Side-chain replacements in a minibinder against epididymal-specific lipocalin-8

The target is epididymal-specific lipocalin-8: MPGAAEALPTVTVTLVAGAVPPASGALTAHCIGGFWREVGVASDQSLVLTAPKRVEGLFLTLSGSNLTVKVAYNSSGSCEIEKIVGSEIDSTGKFAFPGHREIHVLDTDYEGYAILRVSLMWRGRNFRVLKYFTRSLEDKDRLGFWKFRELTADTGLYLAARPGRCAELLKEELI

The starting minibinder is: MNELFIVIIEKFMFSNNPEKPDRAFDELLREEGISEKEFFEKISSGEDTPEFIKILEKLVDKVLQ

This is the structural model for those sequences.
Amino acid sequence: MPGAAEALPTVTVTLVAGAVPPASGALTAHCIGGFWREVGVASDQSLVLTAPKRVEGLFLTLSGSNLTVKVAYNSSGSCEIEKIVGSEIDSTGKFAFPGHREIHVLDTDYEGYAILRVSLMWRGRNFRVLKYFTRSLEDKDRLGFWKFRELTADTGLYLAARPGRCAELLKEELI
Amino acid sequence: MNELFIVIIEKFMFSNNPEKPDRAFDELLREEGISEKEFFEKISSGEDTPEFIKILEKLVDKVLQ
Repeated sequence: MPGAAEALPTVTVTLVAGAVPPASGALTAHCIGGFWREVGVASDQSLVLTAPKRVEGLFLTLSGSNLTVKVAYNSSGSCEIEKIVGSEIDSTGKFAFPGHREIHVLDTDYEGYAILRVSLMWRGRNFRVLKYFTRSLEDKDRLGFWKFRELTADTGLYLAARPGRCAELLKEELI
Repeated sequence: MNELFIVIIEKFMFSNNPEKPDRAFDELLREEGISEKEFFEKISSGEDTPEFIKILEKLVDKVLQ
């Protein structure tokens, strides 16, 4: 076997000893699964903390080329869960959803932070929001914070460090 | 752009039925008697008059229902 002479840890990481570029894109998508808490938002519009923060977290599940996104919302003190399913567009971490919607995983270390661009084309207009997520609140200032600041240096930057109670509903391990 | 509109965009992005908030938008425009062009001109200009903020609040309520 071609992979038998190689170090086993690298075989596990690559899943298959095959082509790295396609596998690295697919590996990225497979490794982003699980719970993500939203701790930052950036847009080319200024955001004010007085607006209600609605989205608190995501739970991502990748099965084949399909990405399932469960979203936890705080709706006037009540928690709601929404579920959307999208398909991988290409190997760069882009996922398309019905209604001209895209989520692009811009950067992640898989274990602590993720930076996503959420895009929508609606009524002939493009809207984009960058979001900064962490696995836990303890990591919000350590992992991807400066990378998020760097990517959003020219936009209206807004960071919210408030814990979200509704996001806790997304943690399947707590059942 | 107004922060209330960001809430609306995120509802469109994560809704399992985006046709529903899209229809709610048309209903709001009809009820308020404003055109889509006029609405987006006010969004682009950053209008923050109390009257327009009320319109945005109504839209938020409609799309979150």

All structures and binding outcomes described here are computed, and none comes from a measurement.

Mutant 1. Met1 to Phe changes the binder's first residue, which lies against the target's Gln45 and Phe127. The predicted effect is neutral, and the starting sequence remains the working design. The new ring finds no lasting partner, which suggests that the contacts at this end of the chain contribute little.

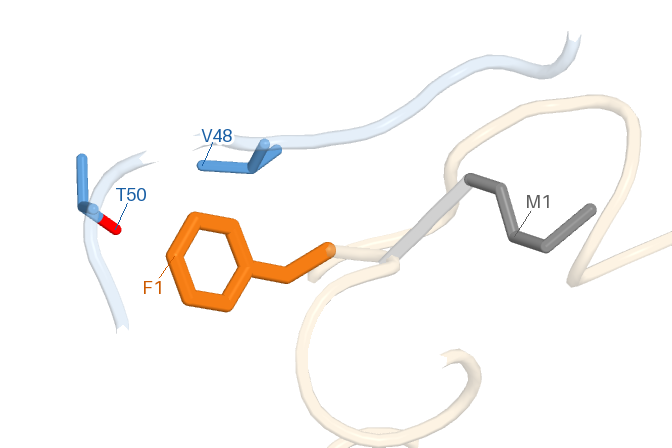
Met1 to Phe near target Val48 and Thr50, with the old binder overlaid on the new pose, the old side chain gray, the new one orange and target residues blue. In every panel, a dashed line is a polar contact in that particular model; a bond that most other predictions lack is treated as absent in the text.

Mutant 2. Phe40 to Asp replaces a ring in the binder's third helix that rests on target Trp122, Arg123 and Arg125. The modelled interface deteriorates, so Phe40 stays. Aspartate forms a salt bridge with Arg125 but gives up the packing. Charge pairing probably cannot repay the loss of a broad surface against the tryptophan and the arginine stems.

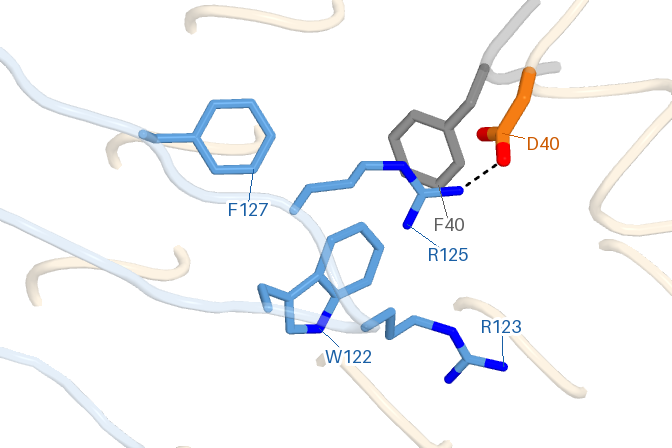
Phe40 to Asp, with target Trp122, Arg123, Arg125 and Phe127.

Mutant 3. Asp22 to Gln alters the second helix, where aspartate hydrogen-bonds to target Trp122 and holds Arg123 through a salt bridge and a backbone hydrogen bond. In silico, the mutant ties with the working design and is set aside. Glutamine loses those bonds and leans on Trp122 instead, packing that may make up for them.

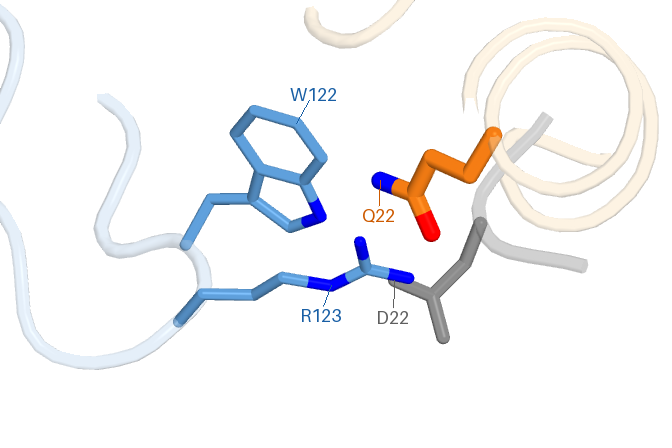
Asp22 to Gln beside target Trp122 and Arg123.

Mutant 4. Asp22 to Ser puts a shorter side chain in place of the same partner of target Trp122 and Arg123. This mutant is less likely to bind, by the model, and Asp22 is retained. Serine hydrogen-bonds to both residues. Since neutral glutamine is tolerated, lost charge alone is an unlikely explanation; serine may suffer from offering neither the salt bridge nor the packing.

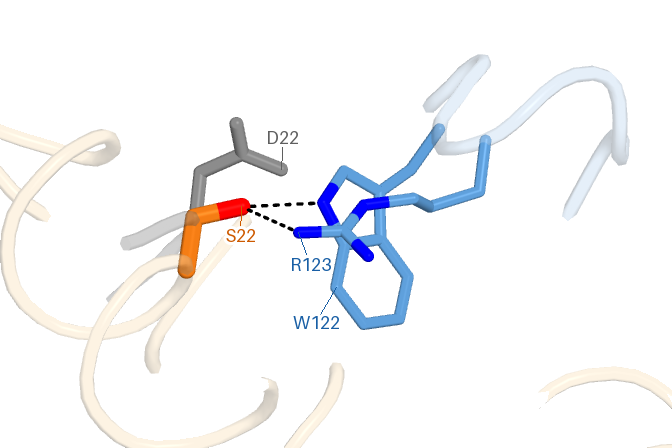
Asp22 to Ser beside target Trp122 and Arg123.

Mutant 5. Met13 to Gly affects a first-helix residue that touches target Arg101, Glu102, Ile103 and Val118 and makes a backbone hydrogen bond to Arg101. The replacement is predicted to destabilize the complex and is dropped. Glycine only grazes target Ile84 and Arg101. It probably leaves a hollow against these strands, and its flexibility may also loosen the helix.

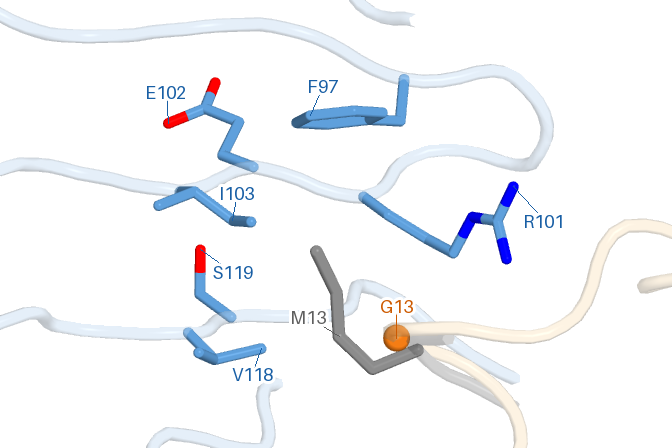
Met13 to Gly among target Phe97, Arg101, Glu102, Ile103 and Val118.

Mutant 6. Ile8 to Phe enlarges a first-helix residue that has no persistent contact with the target. The modelled interface improves, and this becomes the working design. Phe8 reaches target Trp122, plausibly adding useful aromatic packing. Other shifts may matter too: binder Lys11 gains contact with target Tyr73 and a salt bridge to Glu80, while binder Met13 changes neighbours.

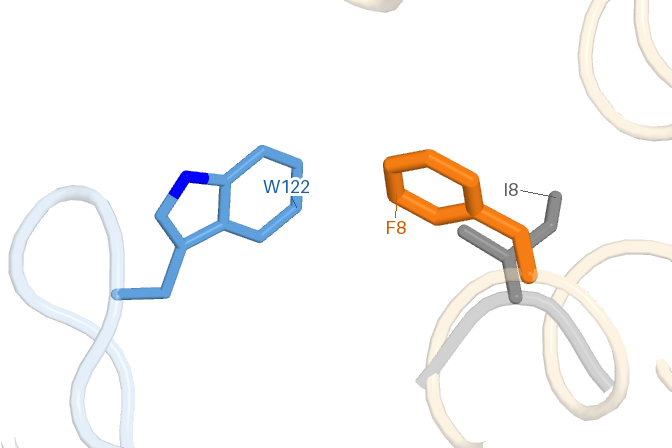
Ile8 to Phe next to target Trp122.

Mutant 7. Phe14 to Leu exchanges the ring that ends the first helix, where it meets target Val71, Val118 and Lys131. The mutant underperforms in silico, so Phe14 remains. Leucine keeps only Val71, and binder Lys11 loses its links to target Tyr73 and Glu80. Hydrophobicity alone seems insufficient here without the reach of the ring.

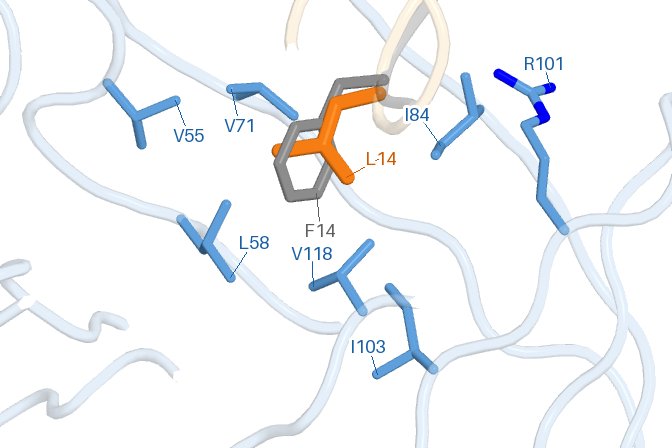
Phe14 to Leu among target residues including Val55, Leu58, Val71 and Val118.

Mutant 8. Ile9 to Trp and Glu10 to Tyr come together in the first helix. Ile9 nestles against target Leu120, Trp122 and Phe127, while Glu10 forms a salt bridge with Lys131. The predicted effect is strongly negative, and neither is kept. Trp9 touches target Val129 instead; Tyr10 lies along Lys53, Arg54 and Val55 and hydrogen-bonds to Lys131. Binder Phe5, Met13 and Phe14 all lose contacts, so the added bulk may unseat the helix, though neither replacement can be blamed individually.

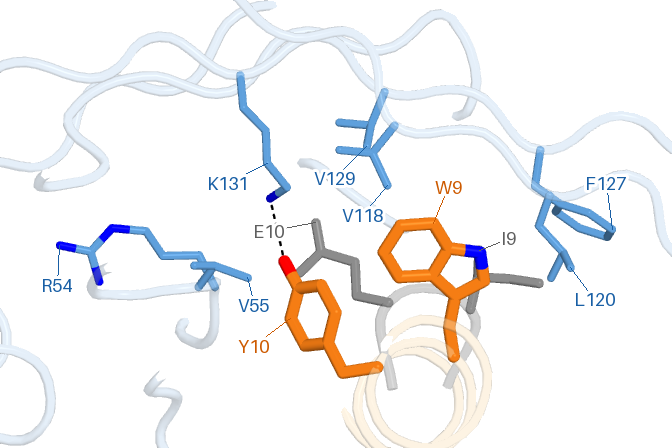
Ile9 to Trp and Glu10 to Tyr, with target Arg54, Val55, Leu120, Phe127, Val129 and Lys131.

Mutant 9. Asn2 to Glu and Asn16 to Tyr change the loops flanking the first helix. Asn2 touches target Leu47, and Asn16 hydrogen-bonds to target Glu82 through both backbone and side chain. By the model, binding becomes less likely, and both asparagines stay. Glu2 merely brushes Leu47, and Tyr16 keeps only the backbone bond. Either loss could be responsible.

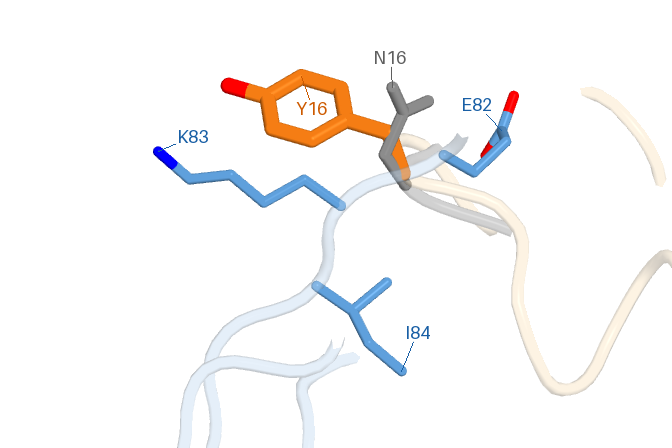
Asn16 to Tyr beside target Glu82, Lys83 and Ile84.

Mutant 10. Phe8 to Ile reverts the residue lying on target Trp122, while Asp26 to Leu replaces a second-helix salt-bridge partner of target Arg123. The modelled interface is about as good as before, so the working design keeps Phe8 and Asp26. Ile8 again lacks a steady contact, and Leu26 rests against Arg123. That packing might offset the missing ring, but Leu26 is not tested alone.

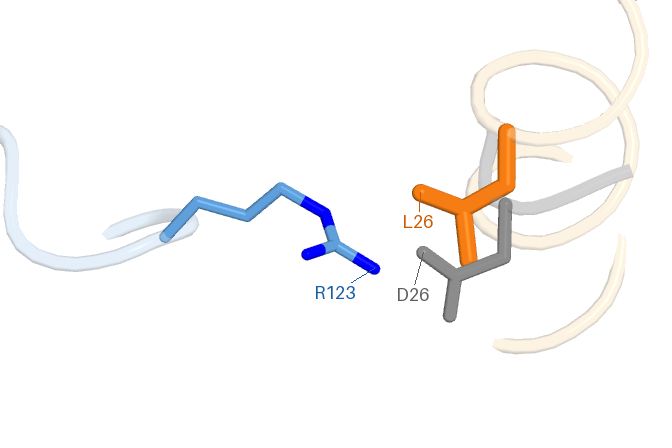
Asp26 to Leu next to target Arg123.

Mutant 11. Phe12 to Asp puts a charge in the first helix, where the ring covers target Leu120 and Trp122 and the backbone bonds to Arg101. It is predicted to destabilize the complex severely and is discarded. Asp12 keeps the backbone bond and Leu120 but loses Trp122, and binder Pro18 parts from Arg101. The likely cost is lost aromatic packing, compounded by stripping water from a carboxylate beside a nonpolar surface.

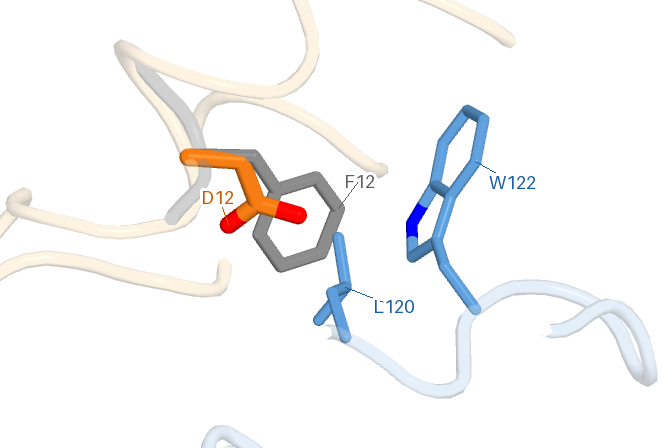
Phe12 to Asp, with target Leu120 and Trp122.

Mutant 12. Ser44 to Asp, in the third helix, accompanies Leu64 to Phe, in the fourth. The old residues only skim target Arg125 and Arg54, respectively. The pair outperforms the working design in silico, and both are carried forward. Asp44 forms a salt bridge with Arg125, while Phe64 settles against target Lys53, Tyr73 and Ser75. Each turns a marginal contact into a chemically fitting one, so either or both may account for the gain.

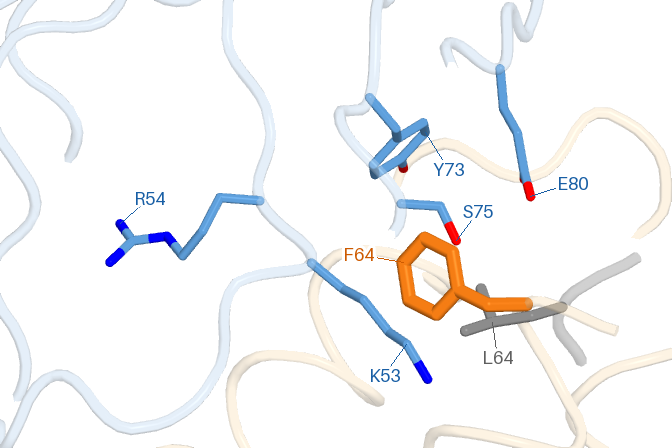
Leu64 to Phe among target Lys53, Arg54, Tyr73, Ser75 and Glu80.

Mutant 13. Glu47 to Asp shortens a binder loop residue that makes no sustained contact with the target. Predicted binding is essentially unchanged, and Glu47 stays. Aspartate has no partner either, and with the charge preserved there is probably little for the target to sense.

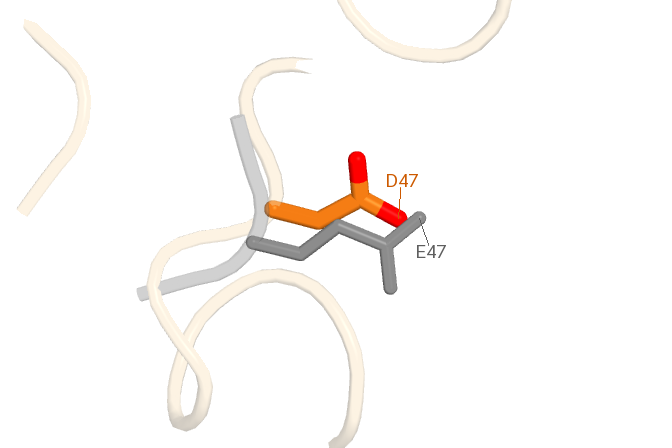
Glu47 to Asp, with no target residue near enough to draw.

Mutant 14. Phe25 to Trp widens a second-helix ring that sits against target Trp122 and Arg123. The model finds this mutant about equally likely to bind, so Phe25 is retained. Tryptophan has the same partners, suggesting that phenylalanine already covers the useful surface.

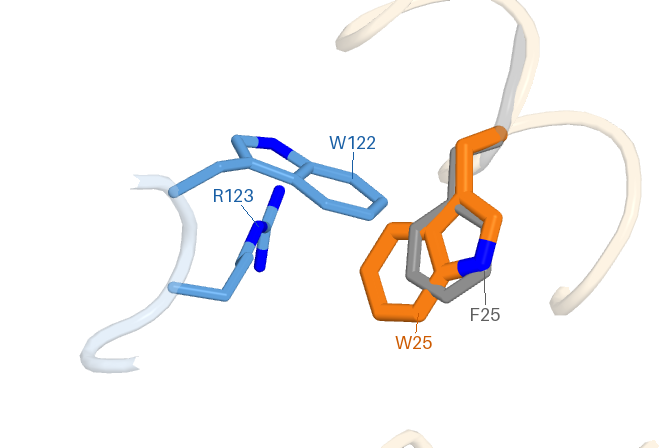
Phe25 to Trp beside target Trp122 and Arg123.

Mutant 15. Ile6 to Phe changes a first-helix residue that touches Leu47 in a target loop. The predicted effect is positive, and Phe6 joins the working design. The ring keeps Leu47 and extends to target Val41, Leu49 and Val129. Fuller coverage of this hydrophobic patch apparently outweighs losses elsewhere, including a salt bridge from binder Asp61 to target Lys53.

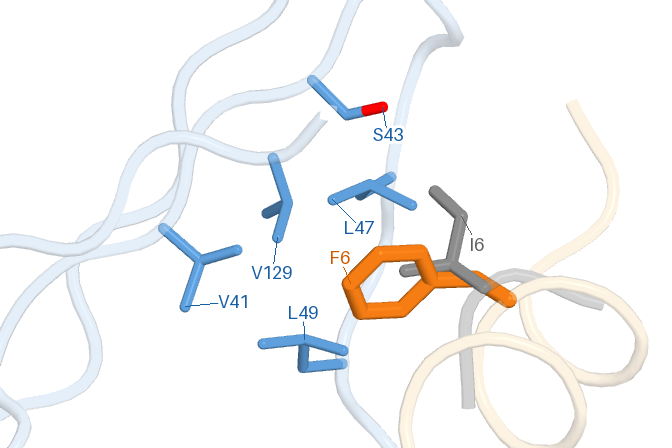
Ile6 to Phe among target Val41, Ser43, Leu47, Leu49 and Val129.

Mutant 16. Phe12 to Tyr adds a hydroxyl to the ring lying on target Leu120 and Trp122. The modelled interface holds level, and the working design keeps Phe12. Tyrosine preserves that packing and the backbone bond to Arg101. Set beside the aspartate result, this suggests that a polar tip is acceptable as long as the ring remains.

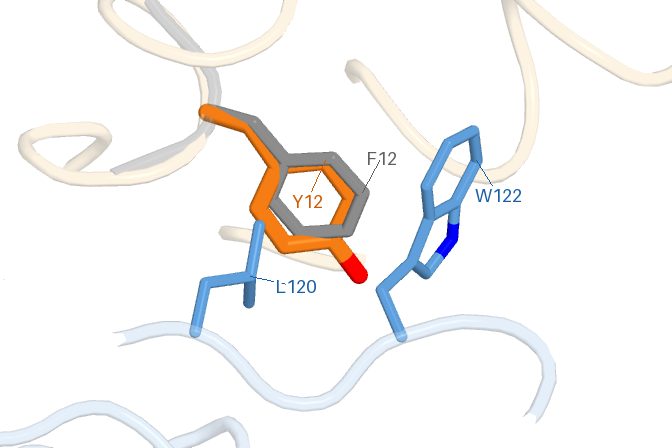
Phe12 to Tyr, with target Leu120 and Trp122.

The best design overall is mutant 15, which combines Ile6 to Phe, Ile8 to Phe, Ser44 to Asp and Leu64 to Phe. It far outperforms the starting design in silico, and its interface is predicted with confidence.

Its sequence is: MNELFFVFIEKFMFSNNPEKPDRAFDELLREEGISEKEFFEKIDSGEDTPEFIKILEKLVDKVFQ

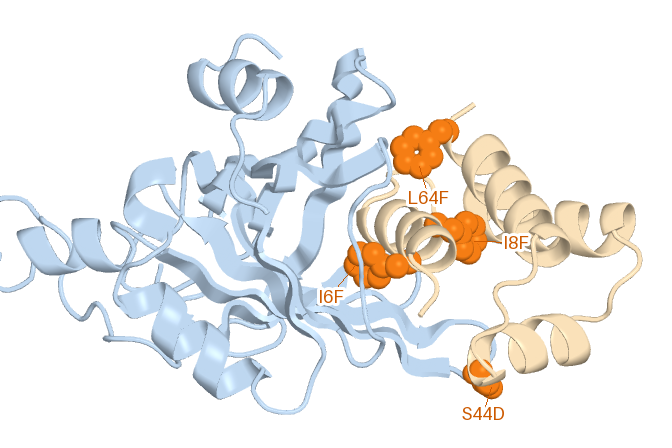
The whole final complex, with the target pale blue, the binder pale orange and the side chains that differ from the start as orange spheres.

Against this target, the predictions favor a first helix rich in large hydrophobic side chains. Binder Phe5, Phe8, Ile9 and Phe12 gather around target Trp122, while Phe6 covers the patch at target Leu47. Binder Met13 and Phe14 fill space against the strands near target Val118, and Glu10 pairs with target Lys131.

Beyond that helix, the predictions favor aromatic rings at binder positions 25 and 40, also against Trp122, with acidic residues at 22, 26, 36 and 44 facing target Arg123 and Arg125, although the charges at 22 and 26 appear replaceable by packing. A ring at position 64, beside target Tyr73, is favored jointly with Asp44. The changes to avoid, by the model, are aspartate in place of the rings at 12 and 40, smaller side chains at 13, 14 and 22, bulky aromatics at 9 and 10 together, and glutamate at 2 combined with tyrosine at 16.